# Shaping a minibinder for a glutaredoxin domain

A lysine in one of the target's loops offered a binder three kinds of grip: a charged tip, a long hydrocarbon stem and an accessible backbone. It belonged to a glutaredoxin domain-containing protein from Gammaproteobacteria, whose binding site combined loops with a largely hydrophobic helical surface.

Target sequence: MNIRKIKKYLLPTLLYGAVAYSLFFIYQDQIRVLTQEVSAREIDPQCDIIMYTTADCPYCKKAKKYLASQGAQWCEKDIEWSDEDMAMFRKLGGKGTPLTIIGNQVIGGYVKSRFDQALQQLK

Starting minibinder, 90 residues: DDAAELARLLRRSARLARKILKLAIRYKNLKNEVDAKEANYRPLPEYREGATGDSPAELKEEMRKTMAVLMATMIEQIRVNQRIEAIANA

A model of the two together, with the target as the first chain:
């Protein structure tokens, strides 16, 4: 393959980089969900449920109240006090708190129906 | 001539690329705000910048408008880039 053919195939890549990057940037969460496999026990072997929190987190209070009402036990990880916990929170796609892992399901925010489904599967 | 037109088209393609990136960022920020309001979570500070009091319905309409402009801008850049390729490969 000569140098002219190499330039022919490389030029479109350089010209269309913004389009390609923008589409990946917009859809990266869907890509992450399709490719991510994680469970709470892989992060912390003592925990079937992990909740990432901050000190100022009104929906964390609601989520904890609900888990307690269901007899669940969880490990709480405050992302403001641990760089390691913040790094894992971001790796999981966390954008805000709570971010809860129940078994192998990562749940952003407090969503009762998703909590119920994940708790049932954990049994 | 071809050299002047190529220079003009390259500058236009670069301007369109910057616009595409800005629109993508705007779209993602709107989506993050909708997600936060619908999923009951407190966004981290970096996801709260530019947040408004707008309802999820209003935000979704702005997302639709932003995506429409983004797609139109991508189509225009593709057209410009095809012209660049035709000149460069002639």
């Amino acid at each position: 393959m000569n140098i002219r053919k190499i330039k022919k195939y490389l030029l479109p890549t350089l010209l269309y980089g913004a389009v390609a990057y923008s589409l990946f940037f917009i859809y990266q969460d869907q890509i992450r969900v399709l490719t991510q496999e994680v469970s709470a026990r892989e992060i912390d072997p003592q925990c079937d449920i992990i909740m990432y929190t901050t000190a100022d987190c009104p929906y964390c209070k609601k989520a904890k109240k609900y888990l307690a009402s269901q007899g669940a036990q969880w490990c709480e990880k405050d992302i403001e006090w641990s760089d390691e916990d913040m790094a894992m929170f971001r790796k999981l796609g966390g954008k805000g708190t709570p971010l809860t892992i129940i078994g192998n399901q990562v749940i952003g925010g407090y969503v009762k129906s998703r909590f119920d489904q994940a708790l049932q599967q954990l049994k | 001539d071809d050299a002047a037109e190529l220079a003009r088209l390259l500058r236009r393609s670069a301007r369109l690329a910057r616009k595409i990136l800005k629109l993508a960022i705007r779209y993602k920020n709107l989506k993050n705000e909708v997600d936060a309001k619908e999923a009951n979570y407190r966004p981290l500070p970096e996801y709260r910048e530019g947040a408004t009091g707008d309802s999820p319905a209003e935000l979704k309409e702005e997302m639709r408008k932003t995506m429409a402009v983004l797609m139109a801008t991508m189509i225009e850049q593709i057209r410009v880039n095809q012209r660049i390729e035709a000149i460069a490969n002639a």

Two binder helices and the loop between them formed the interface. All structures and binding outcomes here were computational predictions, and none came from an assay. Each variant was built on and compared with the reference, the best design up to that point. Swaps always refer to the binder and were carried forward only where stated.

## 1. Ala24→Val

With Ala24→Val in the first helix, predicted affinity fell sharply. The alanine had rested against the target's Ser22 and Ile26, and the variant could not be placed reliably. Valine's branched side chain was probably too bulky for this spot.

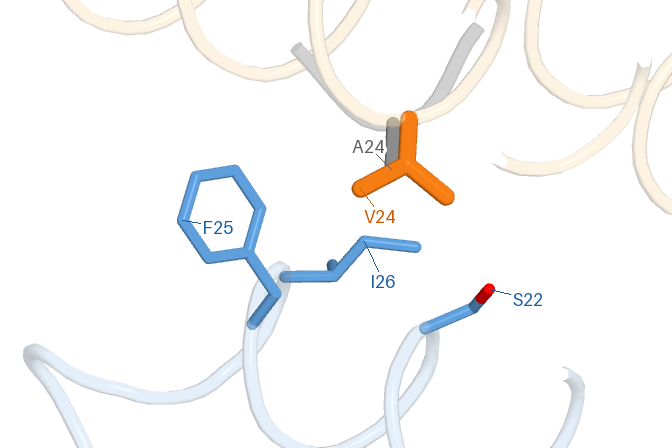
Ala24→Val beside the target's Ser22, Phe25 and Ile26, with the old side chain gray, the new one orange and target residues blue. Throughout, dashed lines are the polar contacts of just the one model drawn; the text follows the consensus of the predictions, so the two can differ.

## 2. Lys28→Tyr and Asn81→Leu

Lys28→Tyr with Asn81→Leu came out far behind in the prediction. Lys28, in the first helix, had hydrogen-bonded to the backbone of the target's Phe25, and Asn81, in the second, to that of its Leu15. Losing these bonds may have mattered, but no trustworthy complex emerged to show which swap was responsible.

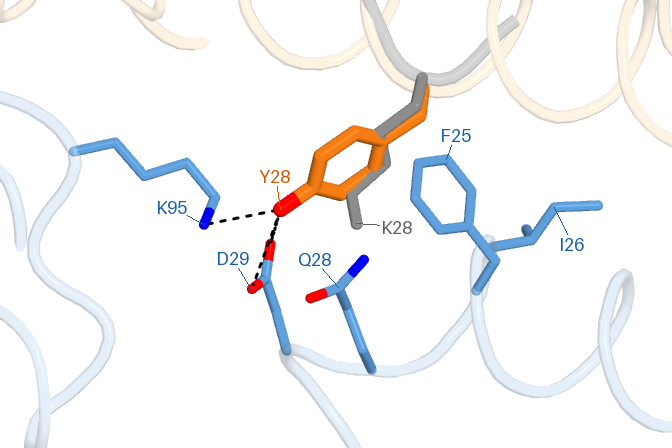
Lys28→Tyr near the target's Phe25, Asp29 and Lys95.

## 3. Tyr27→Met

The Tyr27→Met variant was predicted to bind much worse. The first-helix tyrosine had lain against the target's Ile26, whereas the methionine's placement remained uncertain. A flexible chain may have been a poor substitute for a broad, rigid ring.

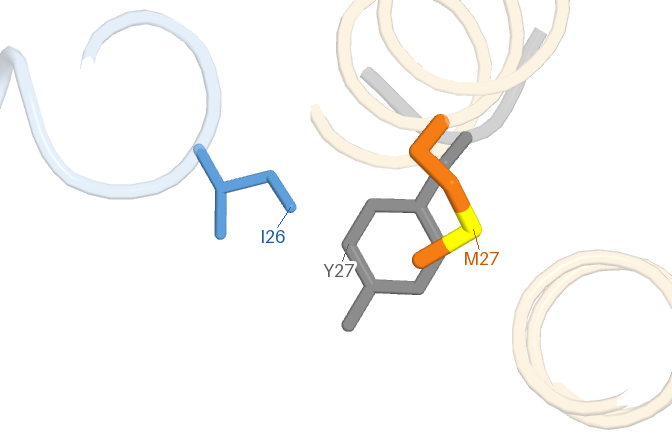
Tyr27→Met next to the target's Ile26.

## 4. Leu44→Tyr and Met74→Ala

Predicted affinity dropped steeply with Leu44→Tyr and Met74→Ala. Leu44, in the loop, had touched the target's Phe89, while Met74, in the second helix, had covered its Val19 and Leu23. No dependable binding arrangement was found. Alanine's short reach and tyrosine's polar hydroxyl were both possible causes.

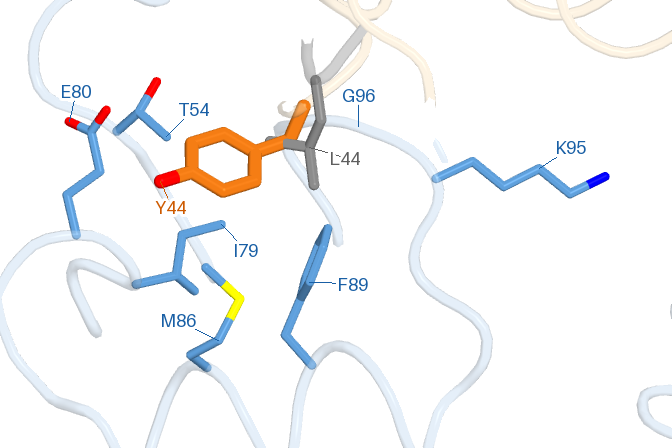
Leu44→Tyr among the target's Ile79, Phe89 and Lys95.

## 5. Leu21→Val and Ala24→Gly

Leu21→Val and Ala24→Gly together finished far behind in the prediction. Leu21 had met the target's Ala18 and Tyr21, one helical turn from Ala24, and the new complex was too uncertain to interpret. Both swaps removed hydrophobic surface and favored helix formation less, so either could have been responsible.

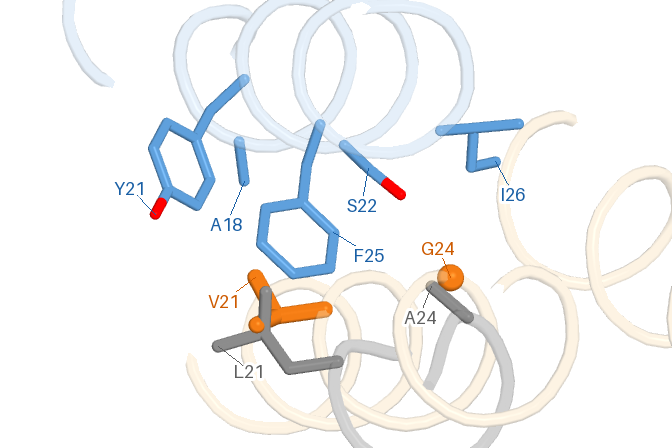
Leu21→Val and Ala24→Gly facing the target's Ala18, Tyr21, Ser22 and Ile26.

## 6. Ile25→Thr and Arg42→Ile

Predicted affinity rose with Ile25→Thr and Arg42→Ile, and this variant became the reference. In the first helix, threonine only grazed the target's Phe25, which isoleucine had pressed against. In the loop, Ile42 gave up arginine's salt bridge to the target's Asp56 but lay against Pro58 and Tyr59, rings well suited to a hydrophobic partner. The binder's Met67 also reached the target's Ile26. Neither swap could be credited alone.

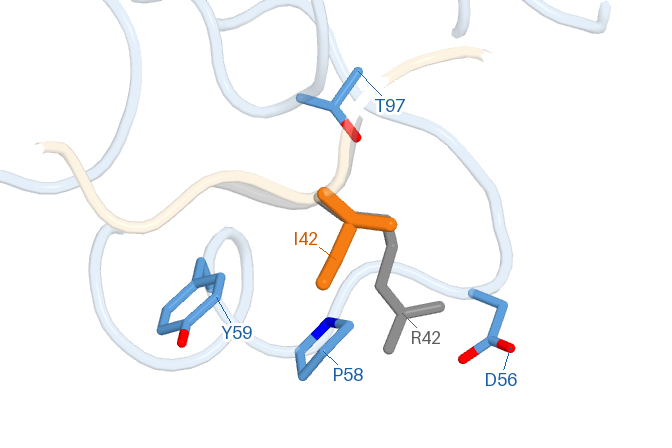
Arg42→Ile beside the target's Asp56, Pro58 and Tyr59.

## 7. Tyr41→His

Tyr41→His was predicted to bind far worse. The loop tyrosine had spanned the target's Lys95, Gly96 and Gly109, but histidine retained only Gly96. Glycines leave the backbone exposed for a ring to lie on, and the smaller, more polar histidine apparently covered too little of it.

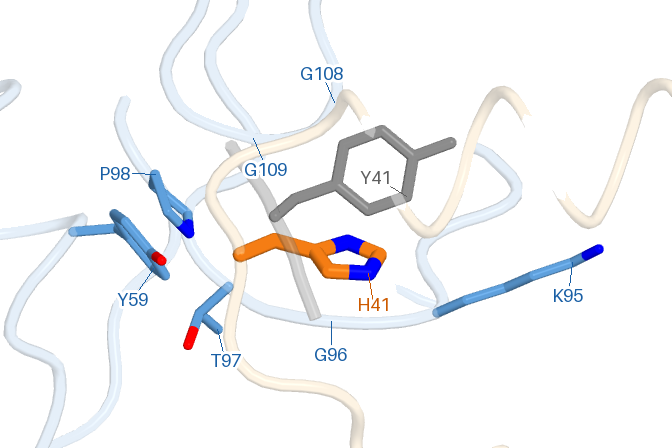
Tyr41→His against the target's Lys95, Gly96 and Gly109.

## 8. Glu38→Met and Ala88→Glu

The pair Glu38→Met and Ala88→Glu came out behind in the prediction. Neither residue at first-helix position 38 touched the target consistently. In the second helix, Glu88 formed a salt bridge with the target's Lys7 in place of a backbone hydrogen bond, while the binder's Ile42 lost the target's Pro58. The new charge pairing did not ensure a net gain.

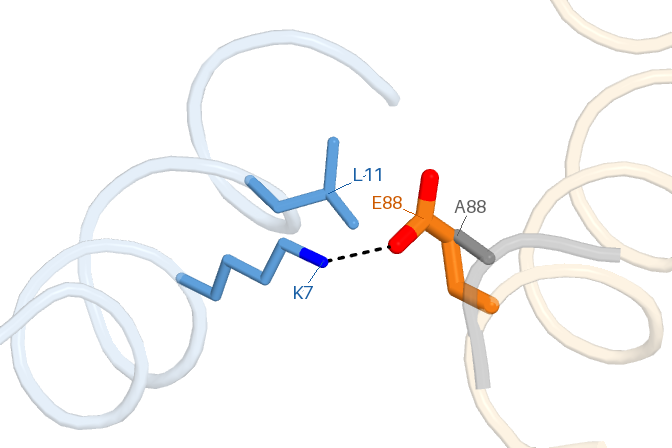
Ala88→Glu near the target's Lys7 and Leu11.

## 9. Lys31→Arg and Asn81→Asp

Predicted affinity fell a long way with Lys31→Arg and Asn81→Asp. Lys31, in the first helix, had only brushed the target, whereas arginine bonded to the backbone of its Ile26. Asp81 stayed against the target's Leu15 and Tyr16 but lost the hydrogen bond to Leu15's backbone. Aspartate lacks asparagine's donor group, a plausible cause, although both variants at position 81 carried a second swap.

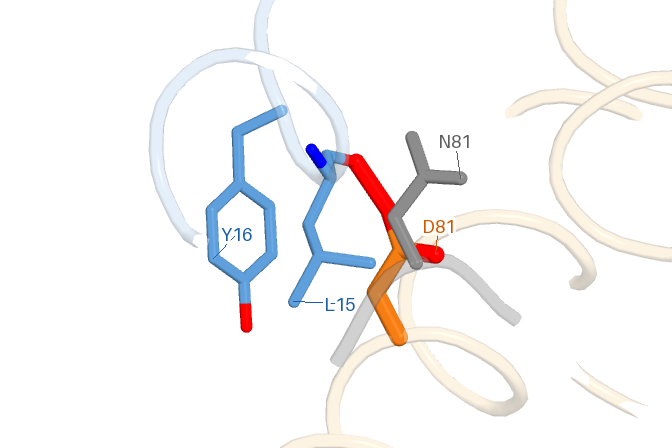
Asn81→Asp beside the target's Leu15 and Tyr16.

## 10. Ala39→Asn

Ala39→Asn came out far ahead in the prediction and became the reference. At the end of the first helix, asparagine preserved alanine's backbone hydrogen bond with the target's Tyr110 and added packing against Val111. The longer side chain seemingly extended the contact surface without disturbing the backbone pairing.

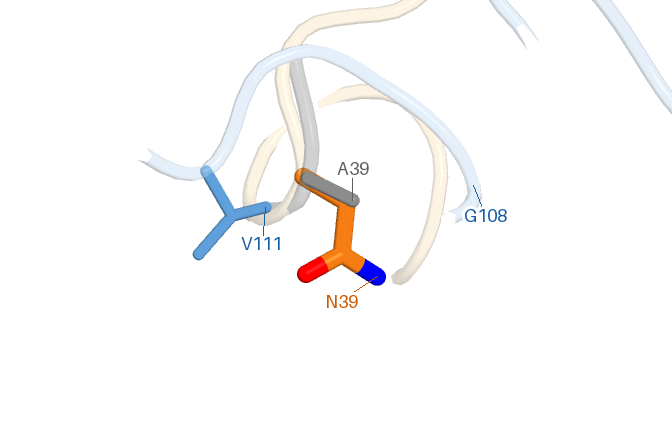
Ala39→Asn near the target's Gly108 and Val111.

## 11. Leu44→Gln

Leu44→Gln left predicted affinity essentially unchanged. Glutamine kept the contact with the target's Phe89 and the backbone bond to Lys95, and traded packing on Met86 for packing on Lys95. This loop position evidently tolerated a polar group on a chain of similar size.

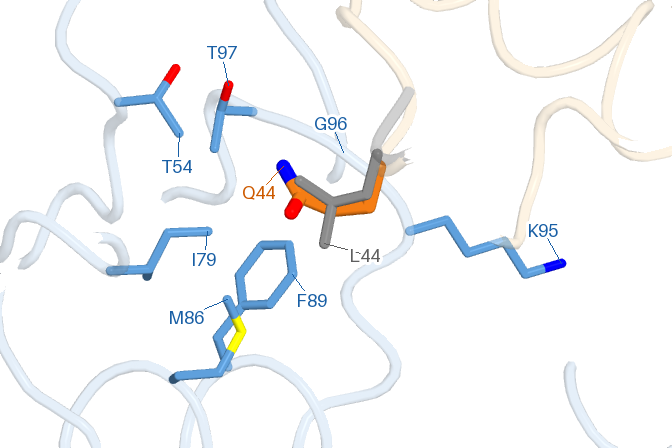
Leu44→Gln among the target's Met86, Phe89 and Lys95.

## 12. Ile84→Ala and Glu85→Ala

With Ile84→Ala and Glu85→Ala, the binder was predicted to bind worse. Both second-helix residues had touched the target's Leu15, and Glu85 had also hydrogen-bonded to its Tyr16. Neither alanine held a lasting contact, suggesting that at least one of these positions needed more reach.

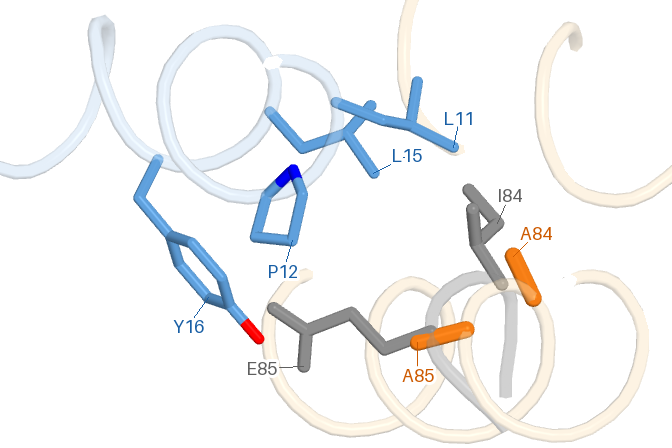
Ile84→Ala and Glu85→Ala opposite the target's Leu15 and Tyr16.

## 13. Leu10→Phe

Leu10→Phe finished about level in the prediction. The first-helix leucine had scarcely reached the target's Leu15, while phenylalanine settled against both Leu11 and Leu15. The contacts did not explain why this added packing brought no benefit.

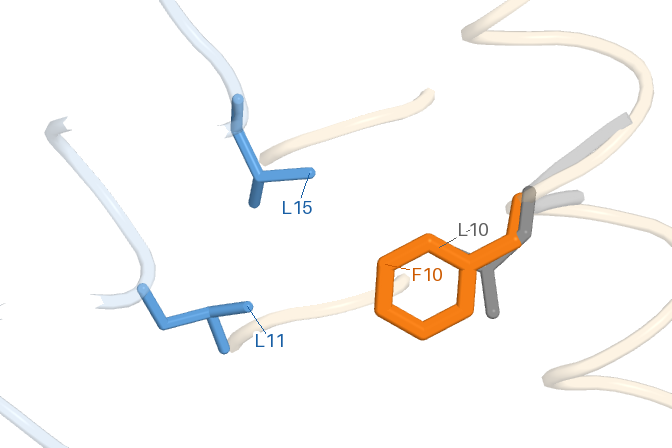
Leu10→Phe beside the target's Leu11 and Leu15.

## 14. Thr25→Phe

Predicted affinity held steady with Thr25→Phe. The new ring restored the packing against the target's Phe25 that isoleucine had once provided. Because threonine did as well with only a glancing touch, this contact probably contributed little.

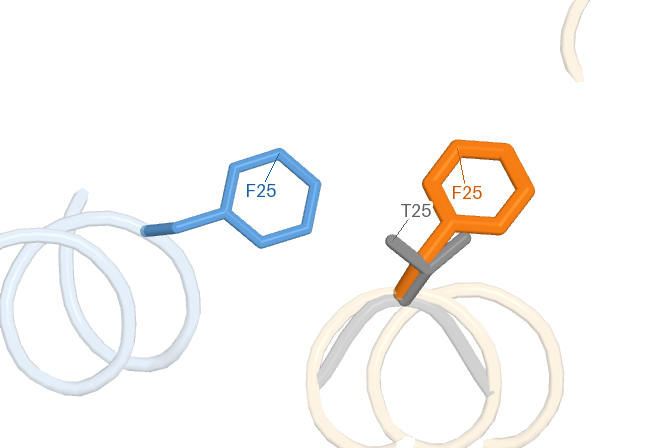
Thr25→Phe next to the target's Phe25.

## 15. Lys31→Gln and Leu44→Phe

Lys31→Gln with Leu44→Phe was predicted to bind better and became the reference. Gln31 touched the target only lightly, as lysine had. Phe44 kept the target's Phe89, left Met86, and added packing on Ile79, Lys95 and Gly96. Meanwhile, the binder's Lys28 exchanged its hydrogen bonds for a salt bridge with the target's Asp29.

The ring plausibly filled this largely hydrophobic pocket more fully, but it was never tested alone. Tyrosine here had accompanied a large predicted loss, which could have reflected its hydroxyl or the partner swap, Met74→Ala.

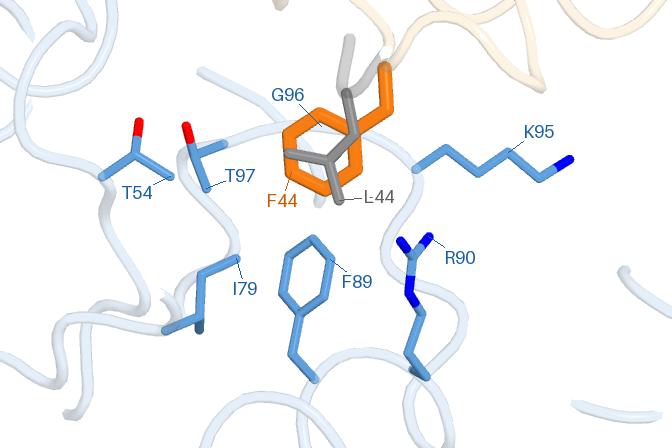
Leu44→Phe among the target's Ile79, Phe89, Lys95 and Gly96.

## 16. Leu21→Ser and Phe44→Gly

Leu21→Ser and Phe44→Gly put the binder far behind in the prediction. Serine lost the target's Ala18 and Tyr21 and merely skimmed Ser22. Glycine retained the backbone bond to the target's Lys95 but left the pocket empty. Hydrophobic contact vanished in two places, and their separate costs remained unknown.

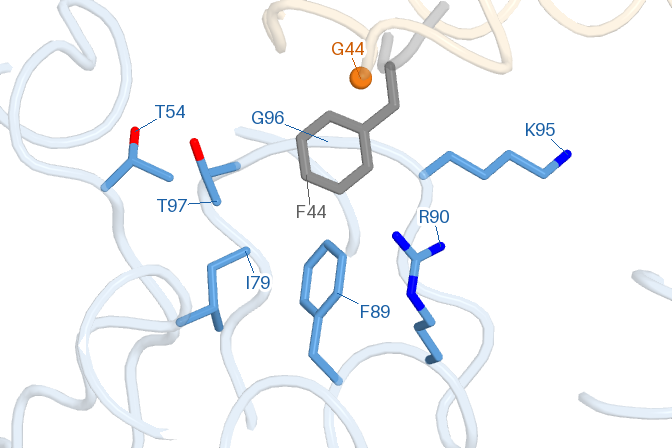
Phe44→Gly near the target's Ile79, Phe89 and Lys95.

## 17. Ala24→Lys and Ala88→Leu

Predicted affinity fell heavily with Ala24→Lys and Ala88→Leu. Position 88 made no lasting contact before or after. Lys24 hydrogen-bonded to the target's Ser22 and leaned on Phe25, but lost Ile26, and the binder's Ile20 and Leu21 came away from the target's Ala18. As with valine, a larger residue at position 24 probably disrupted the close fit of the helices.

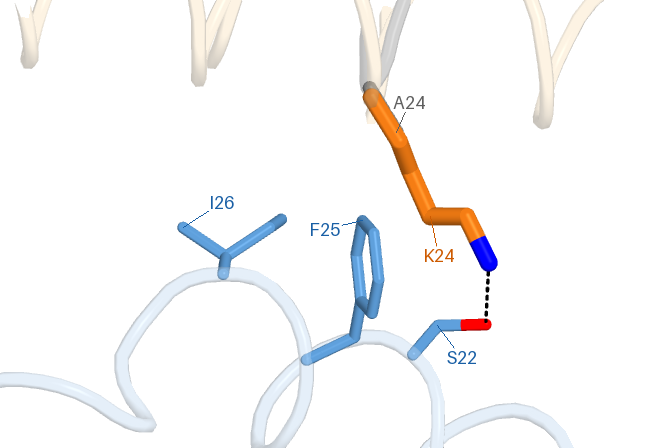
Ala24→Lys beside the target's Ser22, Phe25 and Ile26, with the old binder laid onto the new pose.

## What the target wanted from a binder

The best design was variant 15, which carried Ile25→Thr, Lys31→Gln, Ala39→Asn, Arg42→Ile and Leu44→Phe. It was predicted to bind far better than the start, with a confidently modelled interface.

Final sequence: DDAAELARLLRRSARLARKILKLATRYKNLQNEVDAKENNYIPFPEYREGATGDSPAELKEEMRKTMAVLMATMIEQIRVNQRIEAIANA

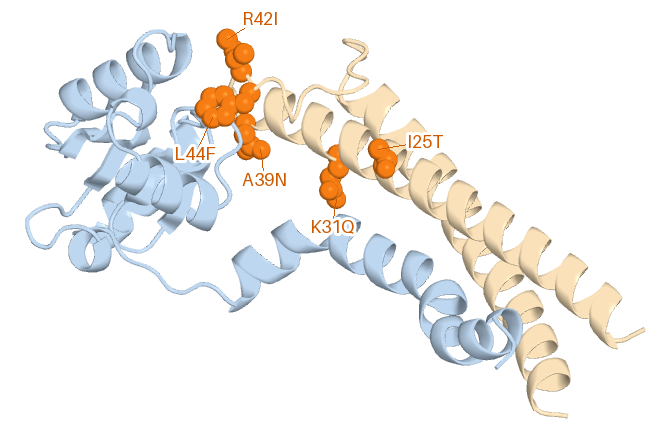
The final complex, with the target pale blue, the binder pale orange and side chains that differ from the start as orange spheres.

Against the target's loops, the predictions favored backbone pairing supported by side-chain packing. The binder's Asn39, the only swap to bring a gain alone, paired with the target's Tyr110 and touched Val111. Its Tyr41 needed a broad ring to cover the target's Lys95 and glycines. Hydrophobic Ile42 and Phe44 suited the target's Pro58 and Phe89 regions, respectively, though each arrived with another swap.

Against the target's helices, the predictions favored small Ala24 and aromatic Tyr27 on the binder. Paired swaps gave less direct support for keeping hydrophobic Leu21 and Met74, charged Lys28, hydrogen-bond donor Asn81, and the reach of Ile84 and Glu85.

The changes to avoid were enlarging position 24, replacing Tyr27 with methionine or Tyr41 with histidine, and trimming side chains that covered hydrophobic patches. Extra bulk at binder positions 10 and 25 added contact without raising predicted affinity.